Substitutions in a nanobody against a UXT-like protein

The nanobody covered a helical surface on the UXT-like protein of the beetle Zophobas morio, where nonpolar side chains lay among acidic residues, lysines and histidines. All structures, and all effects on binding, were computational predictions assessed at the interface, with nothing measured.

Target sequence: MMNPQEVGTKVREYHSFLEDTLKRDLADVQAKLEDKVKQYKEWEEVKQVTKALDEFKEKDCDMVVRMGLGCGVHVTGEVSDYERTYVDVGLGYFLEMDTKEADKYSDIRMRSLKKDIEHYRKLAVHIKVNIKMVLLAINELQSLMLK

Starting nanobody: EVQLLESGGGLVQAGDSLRLSCAASGRTSILSLMGWFRQAPGKEREFVAAISRSDGSTYYADSVKGRFTISRDNAKNTVYLQMNSLKPEDTAIYYCAADDLIIRALIFSPEVYYYWGQGTQVTVSS

Computed backbone of the complex, before any changes:
Amino acid sequence: MMNPQEVGTKVREYHSFLEDTLKRDLADVQAKLEDKVKQYKEWEEVKQVTKALDEFKEKDCDMVVRMGLGCGVHVTGEVSDYERTYVDVGLGYFLEMDTKEADKYSDIRMRSLKKDIEHYRKLAVHIKVNIKMVLLAINELQSLMLK
Amino acid sequence: EVQLLESGGGLVQAGDSLRLSCAASGRTSILSLMGWFRQAPGKEREFVAAISRSDGSTYYADSVKGRFTISRDNAKNTVYLQMNSLKPEDTAIYYCAADDLIIRALIFSPEVYYYWGQGTQVTVSS
């Protein structure tokens, strides 16, 4: 049976593991997960834009947009070429794509991001289970200390 | 996109040494952790060793401590597993694994590793 000093040492060890390792690990995983979810939603928006452009093309009408020039100044612009889009593929590069290519590229990116999201989600669950187990162990040991 | 390719497996006698290599290609700059797992017939994958890219910390399964050494060549994006004093129970398919995070609490768990190689067979006869 552990004496009070041994119990106190073990509680401090568990608490340090919880605060210095588990909580930090979880924060790192959650940050990665949030970034991947944000990217996934941005690609969903690309898909919605390509769908909207195809609808304007079918109606053969100009799309009037308000364009920002910076410094709070906007002008009226017209979009007359729905066949060519310039898609941000990262690192400041834009690739010219038609709406079919942009839709297909966004599907590929979203499938890859979904795999990444599932990976980080599973990691977060595993870390949370370990946090719960450590908290239960601390609670049991603290009960012994109070007696 | 990261690809891992193992090499160096083979058939050896008990007491011999082997050196496994795992070459990483693609977006290797994102990798923070690389390591080795092994799987014997009828058993689950088990952790063997891992090495951190950031501080060079090494981690070993108890069953291989003192016999196996993990090392890294940053210039070649390659990780090595030097296996000495091999035993028949070391017979397994050895898999290279990697991840872009170091989850220290779960470093022994295969679920932490996102990228996997195809595996290389190591057979140790008596």

Numbering ran sequentially along each chain, with no antibody scheme. The nanobody's CDR3 loop spanned two stretches of the target, Phe17 to Lys32 and Lys115 to Ile127. Each trial modified the baseline, the best design up to that point, and every substitution was in the binder.

Trial 1, V112A, was predicted to strengthen binding to the target. Binder Val112 had rested against target Leu123, whereas alanine only grazed Leu123 and His119. Binder Ala105 also lost touch with target Leu22. These lighter contacts did not explain the gain, though a smaller side chain may have let the loop settle more comfortably. V112A entered the baseline.

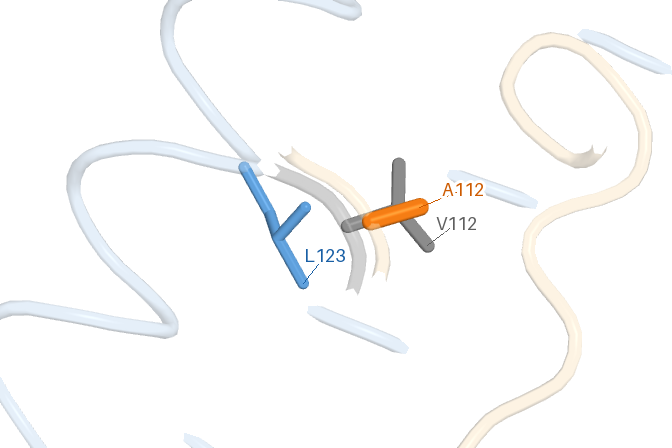
V112A beside target Leu123, with the old side chain gray, the new one orange and target residues blue. Only one of the repeated predictions is pictured each time, with dashes for its possible hydrogen bonds; the description keeps to bonds found in a majority of the models.

In trial 2, the predicted consequence of L106D, Y113W and Y114K was greatly weakened binding. Binder Leu106 had leaned on target His126, Tyr114 had lain against His119, and Tyr113 had just brushed that same histidine. The variant could not be placed reliably, so its contacts were unknown. Replacing a nonpolar contact with a charged aspartate was one plausible cost. The baseline stayed.

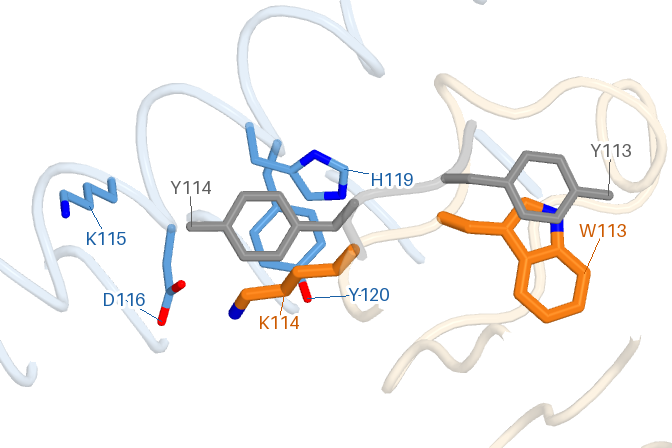
Y114K and Y113W with target Lys115, Asp116, His119 and Tyr120.

Per the model, binding after D100L, L106P and Y114F in trial 3 fell far below the baseline. Binder Asp100 had hydrogen-bonded to target Tyr120, which a leucine side chain could not do. Proline could have constrained the loop near target His126, and phenylalanine lacked the hydroxyl of Tyr114. No dependable pose emerged, and the variant was dropped.

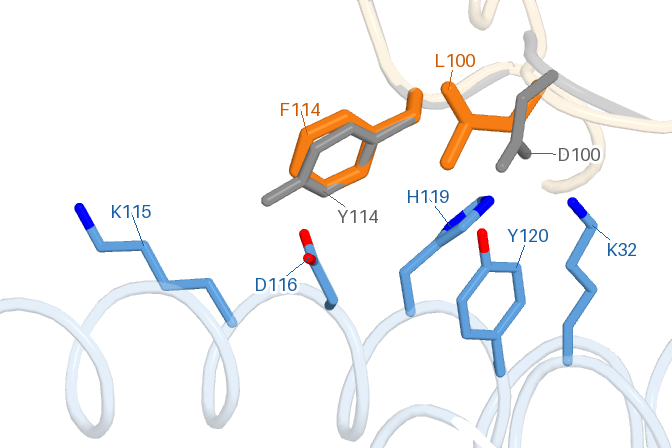
Y114F and D100L laid onto the earlier design's pose, with target Lys32, Lys115, Asp116, His119 and Tyr120.

Trial 4, Y114K alone, left predicted binding about as it was. Lysine kept the tyrosine's contact with target His119 and added a salt bridge to Asp116 and a hydrogen bond to Tyr120. Elsewhere, binder Leu101 lost target Lys32 and binder Ala105 lost Phe17, perhaps cancelling the benefit. Tyr114 was retained. The result suggested that the loss in trial 2 had involved L106D or Y113W.

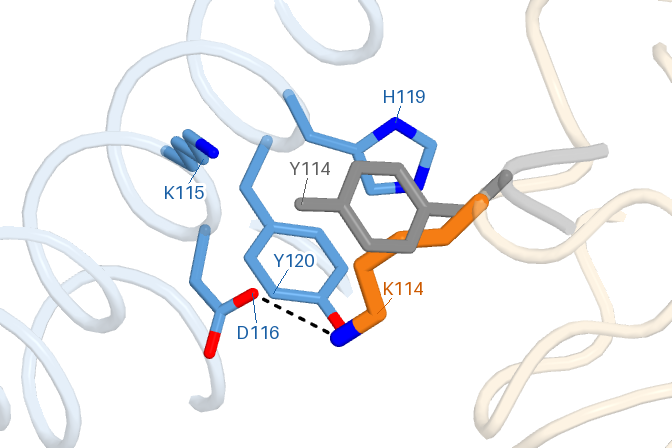
Y114K with target Lys115, Asp116, His119 and Tyr120.

The computed consequence of D100Y, L106Q and Y113P in trial 5 was much weaker binding. The substitutions put a bulky ring where binder Asp100 had met target Tyr120, a polar amide where Leu106 had met His126, and a proline into the loop. Any of these could have disturbed the fit, but the pose was too uncertain to say. None was kept.

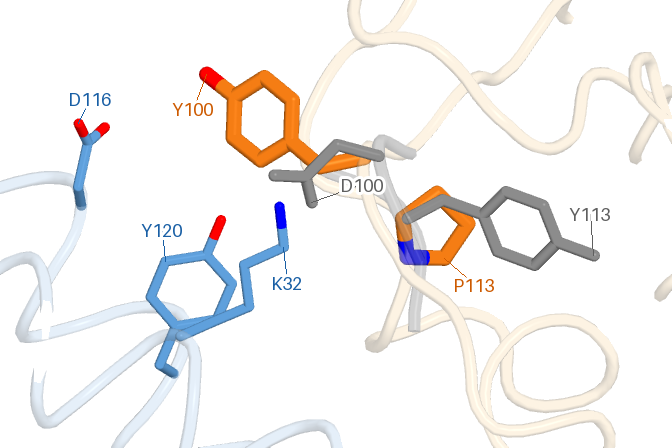
D100Y and Y113P laid onto the earlier design's pose, with target Lys32, Asp116 and Tyr120.

Modelled binding after R104Y in trial 6 moved neither clearly up nor down. Binder Arg104 had held its positive charge close to target Arg24. Tyrosine removed that pairing and preserved the hydrogen bond to target Asp25, which came from the binder's backbone. Binder Ala105 lost its contact with Phe17, possibly offsetting any relief. The baseline was unchanged.

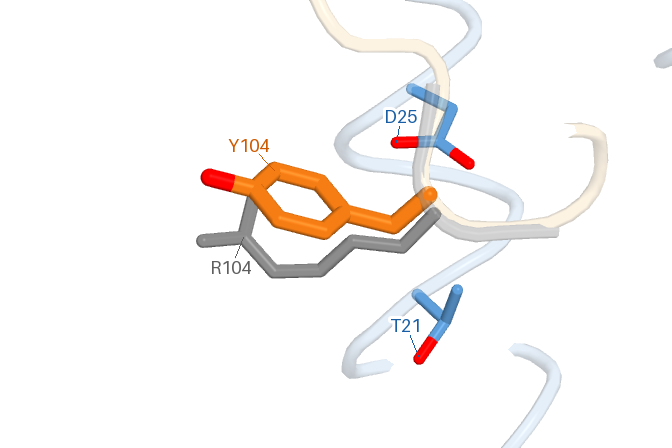
R104Y with target Thr21 and Asp25.

Trial 7, R53W with I103V and A105S, strengthened predicted binding. Binder Ser105 kept the backbone hydrogen bond to target Asp25 and added one through its hydroxyl, a good partner for a carboxylate, though the contact with Phe17 lapsed. Val103 held on to target Asp25 and Ile127 but no longer reached Val29. Position 53, in CDR2, had no lasting target contact before or after. Binder Glu111 also gained a hydrogen bond to target His126. The serine offered an appealing explanation, but was not tested alone. All three joined the baseline.

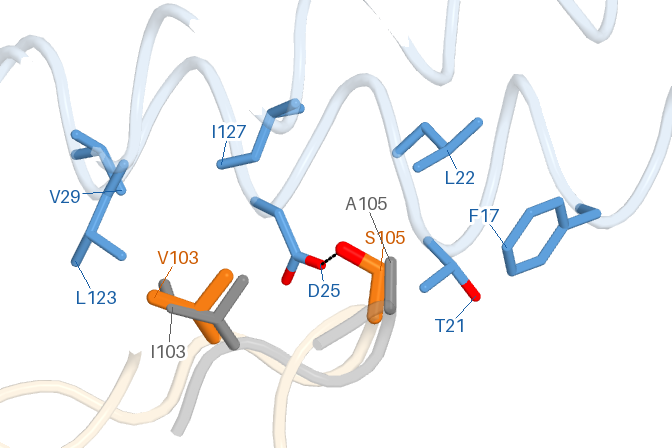
A105S and I103V with target Phe17, Thr21, Leu22, Asp25, Val29, Leu123 and Ile127.

In trial 8, the predicted consequence of V103K, E111H and Y114N was a large loss of binding. Binder Lys103 left target Asp25 and Ile127 for Val29 and Leu123, nonpolar company for a charged residue. His111 lost the glutamate's hold on target His126 and only skimmed His119 and Leu123. Asn114 hydrogen-bonded to target Lys115 and Asp116, and binder Asp100 gained a salt bridge to Lys36, but these additions apparently could not compensate. The baseline stood.

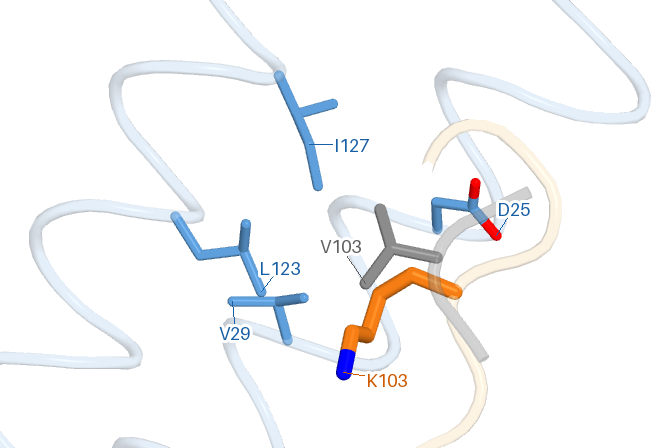
V103K with target Asp25, Val29, Leu123 and Ile127.

Per the model, binding after D99E, L106F and E111D in trial 9 moved downward. Binder Glu99 preserved the hydrogen bond to target His119, and Phe106 touched Leu123 as well as His126. Asp111, a carbon shorter than glutamate, lost the hydrogen bond to His126 and made only glancing contacts. That shortened reach may have mattered, since new polar contacts from binder Asp100 and Tyr114 did not rescue the variant. It was set aside.

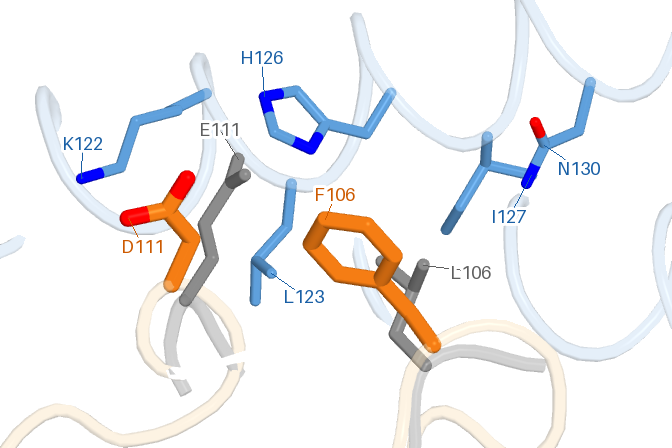
E111D and L106F with target Lys122, Leu123, His126, Ile127 and Asn130.

Trial 10, Y113N, was predicted to weaken binding severely. Binder Tyr113 had made only faint contact with target His119, and asparagine made no consistent contact at all. Yet the pose shifted, and binder Glu111 lost its hydrogen bond to target His126. The tyrosine may therefore have supported the loop's shape, a role that could also bear on trials 2 and 5. Tyr113 stayed.

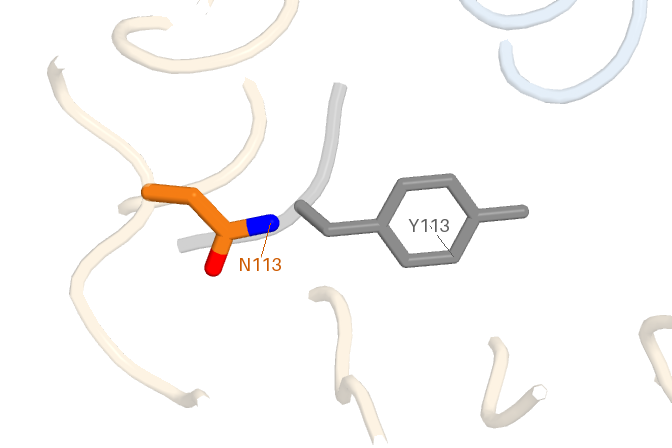
Y113N, with the old binder laid onto the new pose and no target residue close enough to be drawn.

The computed consequence of S105D, E111D and Y114N in trial 11 was weakened binding. The nanobody took a different pose: its Asp105 brushed target Leu136 and Asn139, Asp111 formed a salt bridge with Lys23 but sat near the like charge of Glu19, and Asn114 hydrogen-bonded to Gln30. In the old pose, Asp105 would have faced the negative charge of target Asp25, which may have encouraged the move. Nothing was carried forward.

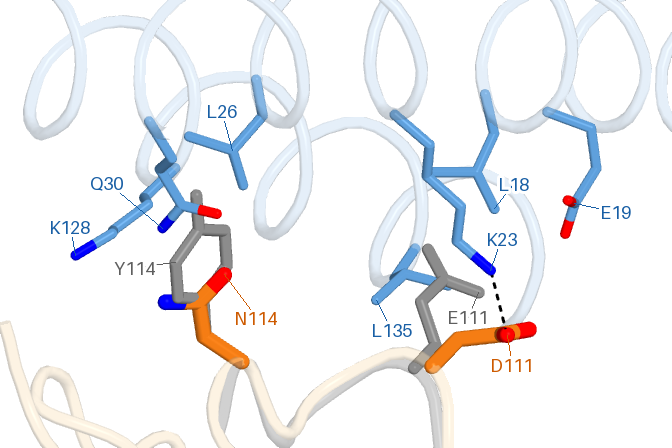
E111D and Y114N, with the old binder laid onto the new pose, near target Glu19, Lys23, Gln30, Lys128 and Leu135.

Modelled binding after R104M, S105H and E111H in trial 12 dropped well below the baseline. Binder His105 looked well connected, touching target Phe17, Thr21, Leu22 and Ile127 and hydrogen-bonding to Asp25 and Asn130. However, Met104 lost the backbone hydrogen bond to Asp25, and His111 lay against His126 without hydrogen-bonding to it. The larger residue at 105 may have displaced its neighbour, though the substitutions could not be judged separately. The baseline held.

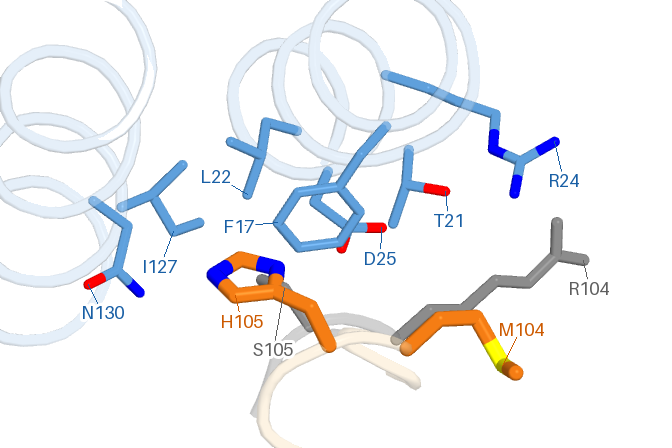
S105H and R104M with target Phe17, Thr21, Leu22, Arg24, Asp25, Ile127 and Asn130.

Trial 13, D99G with V103I and R104F, left predicted binding roughly as it was. Binder Gly99 gave up the hydrogen bond to target His119, while Ile103 extended its contacts to Val29 and Leu123. Phe104 kept the backbone bond to Asp25 without placing a charge near Arg24. Binder Asp100 gained a salt bridge to target Lys32, and Tyr114 hydrogen-bonded to Asp116. Gains and losses seemed to balance, and the variant was not adopted.

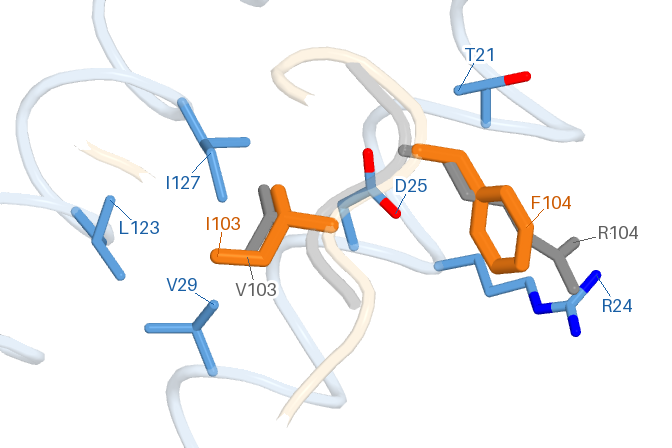
V103I and R104F with target Thr21, Arg24, Asp25, Val29, Leu123 and Ile127.

In trial 14, the predicted consequence of V103K, S105Y and Y114N was far weaker binding. Binder Val103 and Ser105 had both fitted against target Asp25, and a long charged chain and a large ring may have overcrowded that region. Asparagine also removed the ring that had rested on target His119. With no trustworthy pose, these remained conjectures, and the baseline stayed.

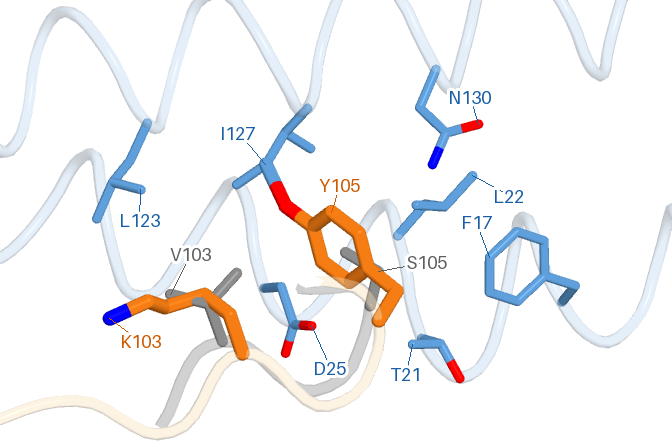
S105Y and V103K with target Phe17, Thr21, Leu22, Asp25, Leu123, Ile127 and Asn130.

Per the model, binding after L101R, S105G and A112L in trial 15 moved sharply downward. Binder Leu101 had nestled against target Asp28, Val29 and Lys32, where arginine would bring positive charge close to the lysine. Glycine removed the hydroxyl that bonded to Asp25, and leucine added bulk where trial 1 had favored less. The model could not settle on a placement, and all three were discarded.

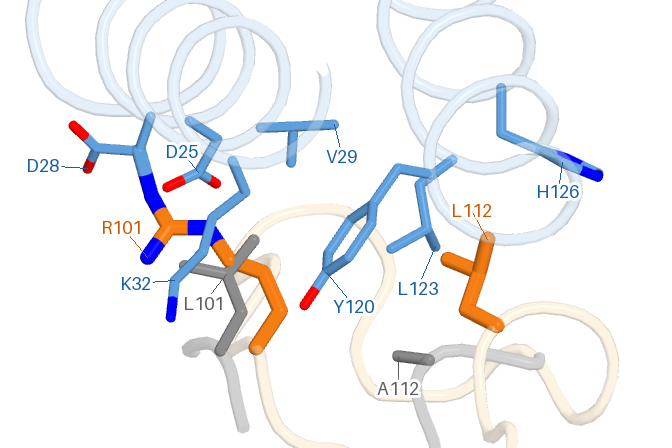
L101R and A112L with target Asp25, Asp28, Val29, Lys32, Tyr120, Leu123 and His126.

Trial 16, I30S with D99A and R104Y, was predicted to strengthen binding. Binder position 30, in CDR1, stayed clear of the target. Ala99 lost the hydrogen bond to target His119, and Asp100 lost its bond to Tyr120. Tyr104 kept the backbone bond to Asp25 while removing the charge near Arg24, and binder Tyr114 now lay against target Asp116 and hydrogen-bonded to it. R104Y had been neutral on an earlier baseline, so the gain may have depended on its companions or the changed background. All three were kept.

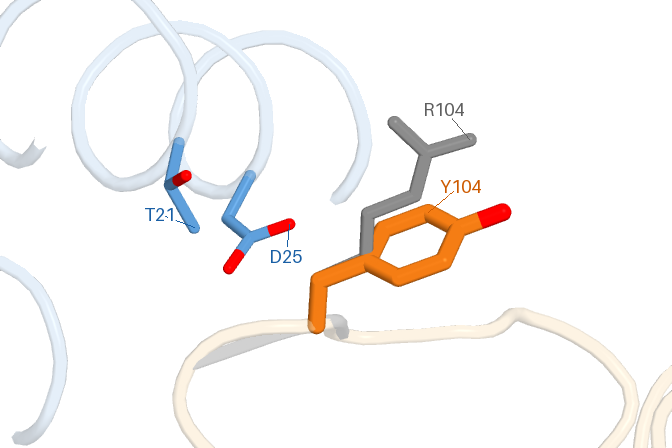
R104Y with target Thr21 and Asp25.

That design was the best overall, carrying I30S, R53W, D99A, I103V, R104Y, A105S and V112A. Its interface was modelled with confidence, and its predicted binding was far better than the starting nanobody's.

Final nanobody: EVQLLESGGGLVQAGDSLRLSCAASGRTSSLSLMGWFRQAPGKEREFVAAISWSDGSTYYADSVKGRFTISRDNAKNTVYLQMNSLKPEDTAIYYCAAADLIVYSLIFSPEAYYYWGQGTQVTVSS

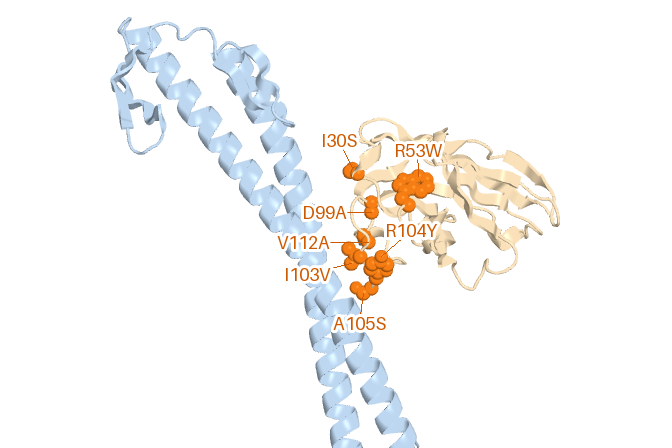
The whole final complex, with the target pale blue, the binder pale orange and side chains that differ from the start as orange spheres.

Taken together, the predictions favored a CDR3 that gripped target Asp25 on one side and His126 on the other. Around Asp25, they favored backbone hydrogen bonds from binder positions 104 and 105, with a small hydroxyl side chain at 105. Nonpolar residues suited the neighbouring patch: binder Leu101 against target Asp28 and Val29, and valine or isoleucine at 103 against Ile127. Target His126 was best served by binder Leu106 and a glutamate at 111 long enough to hydrogen-bond to it. At 114, tyrosine or lysine could engage target Asp116 and His119. Aromatic residues were accepted at 104, and the hydrogen bond from 99 was dispensable.

The clearest single-residue lessons were to keep binder position 112 small and to preserve Tyr113 despite its faint contact. Less certainly, because they came in combinations, the predictions argued against positive charge at 101 or 103, bulk or negative charge at 105, and replacing Leu106 or Glu111. New contacts counted for little when those with Asp25 or His126 were lost.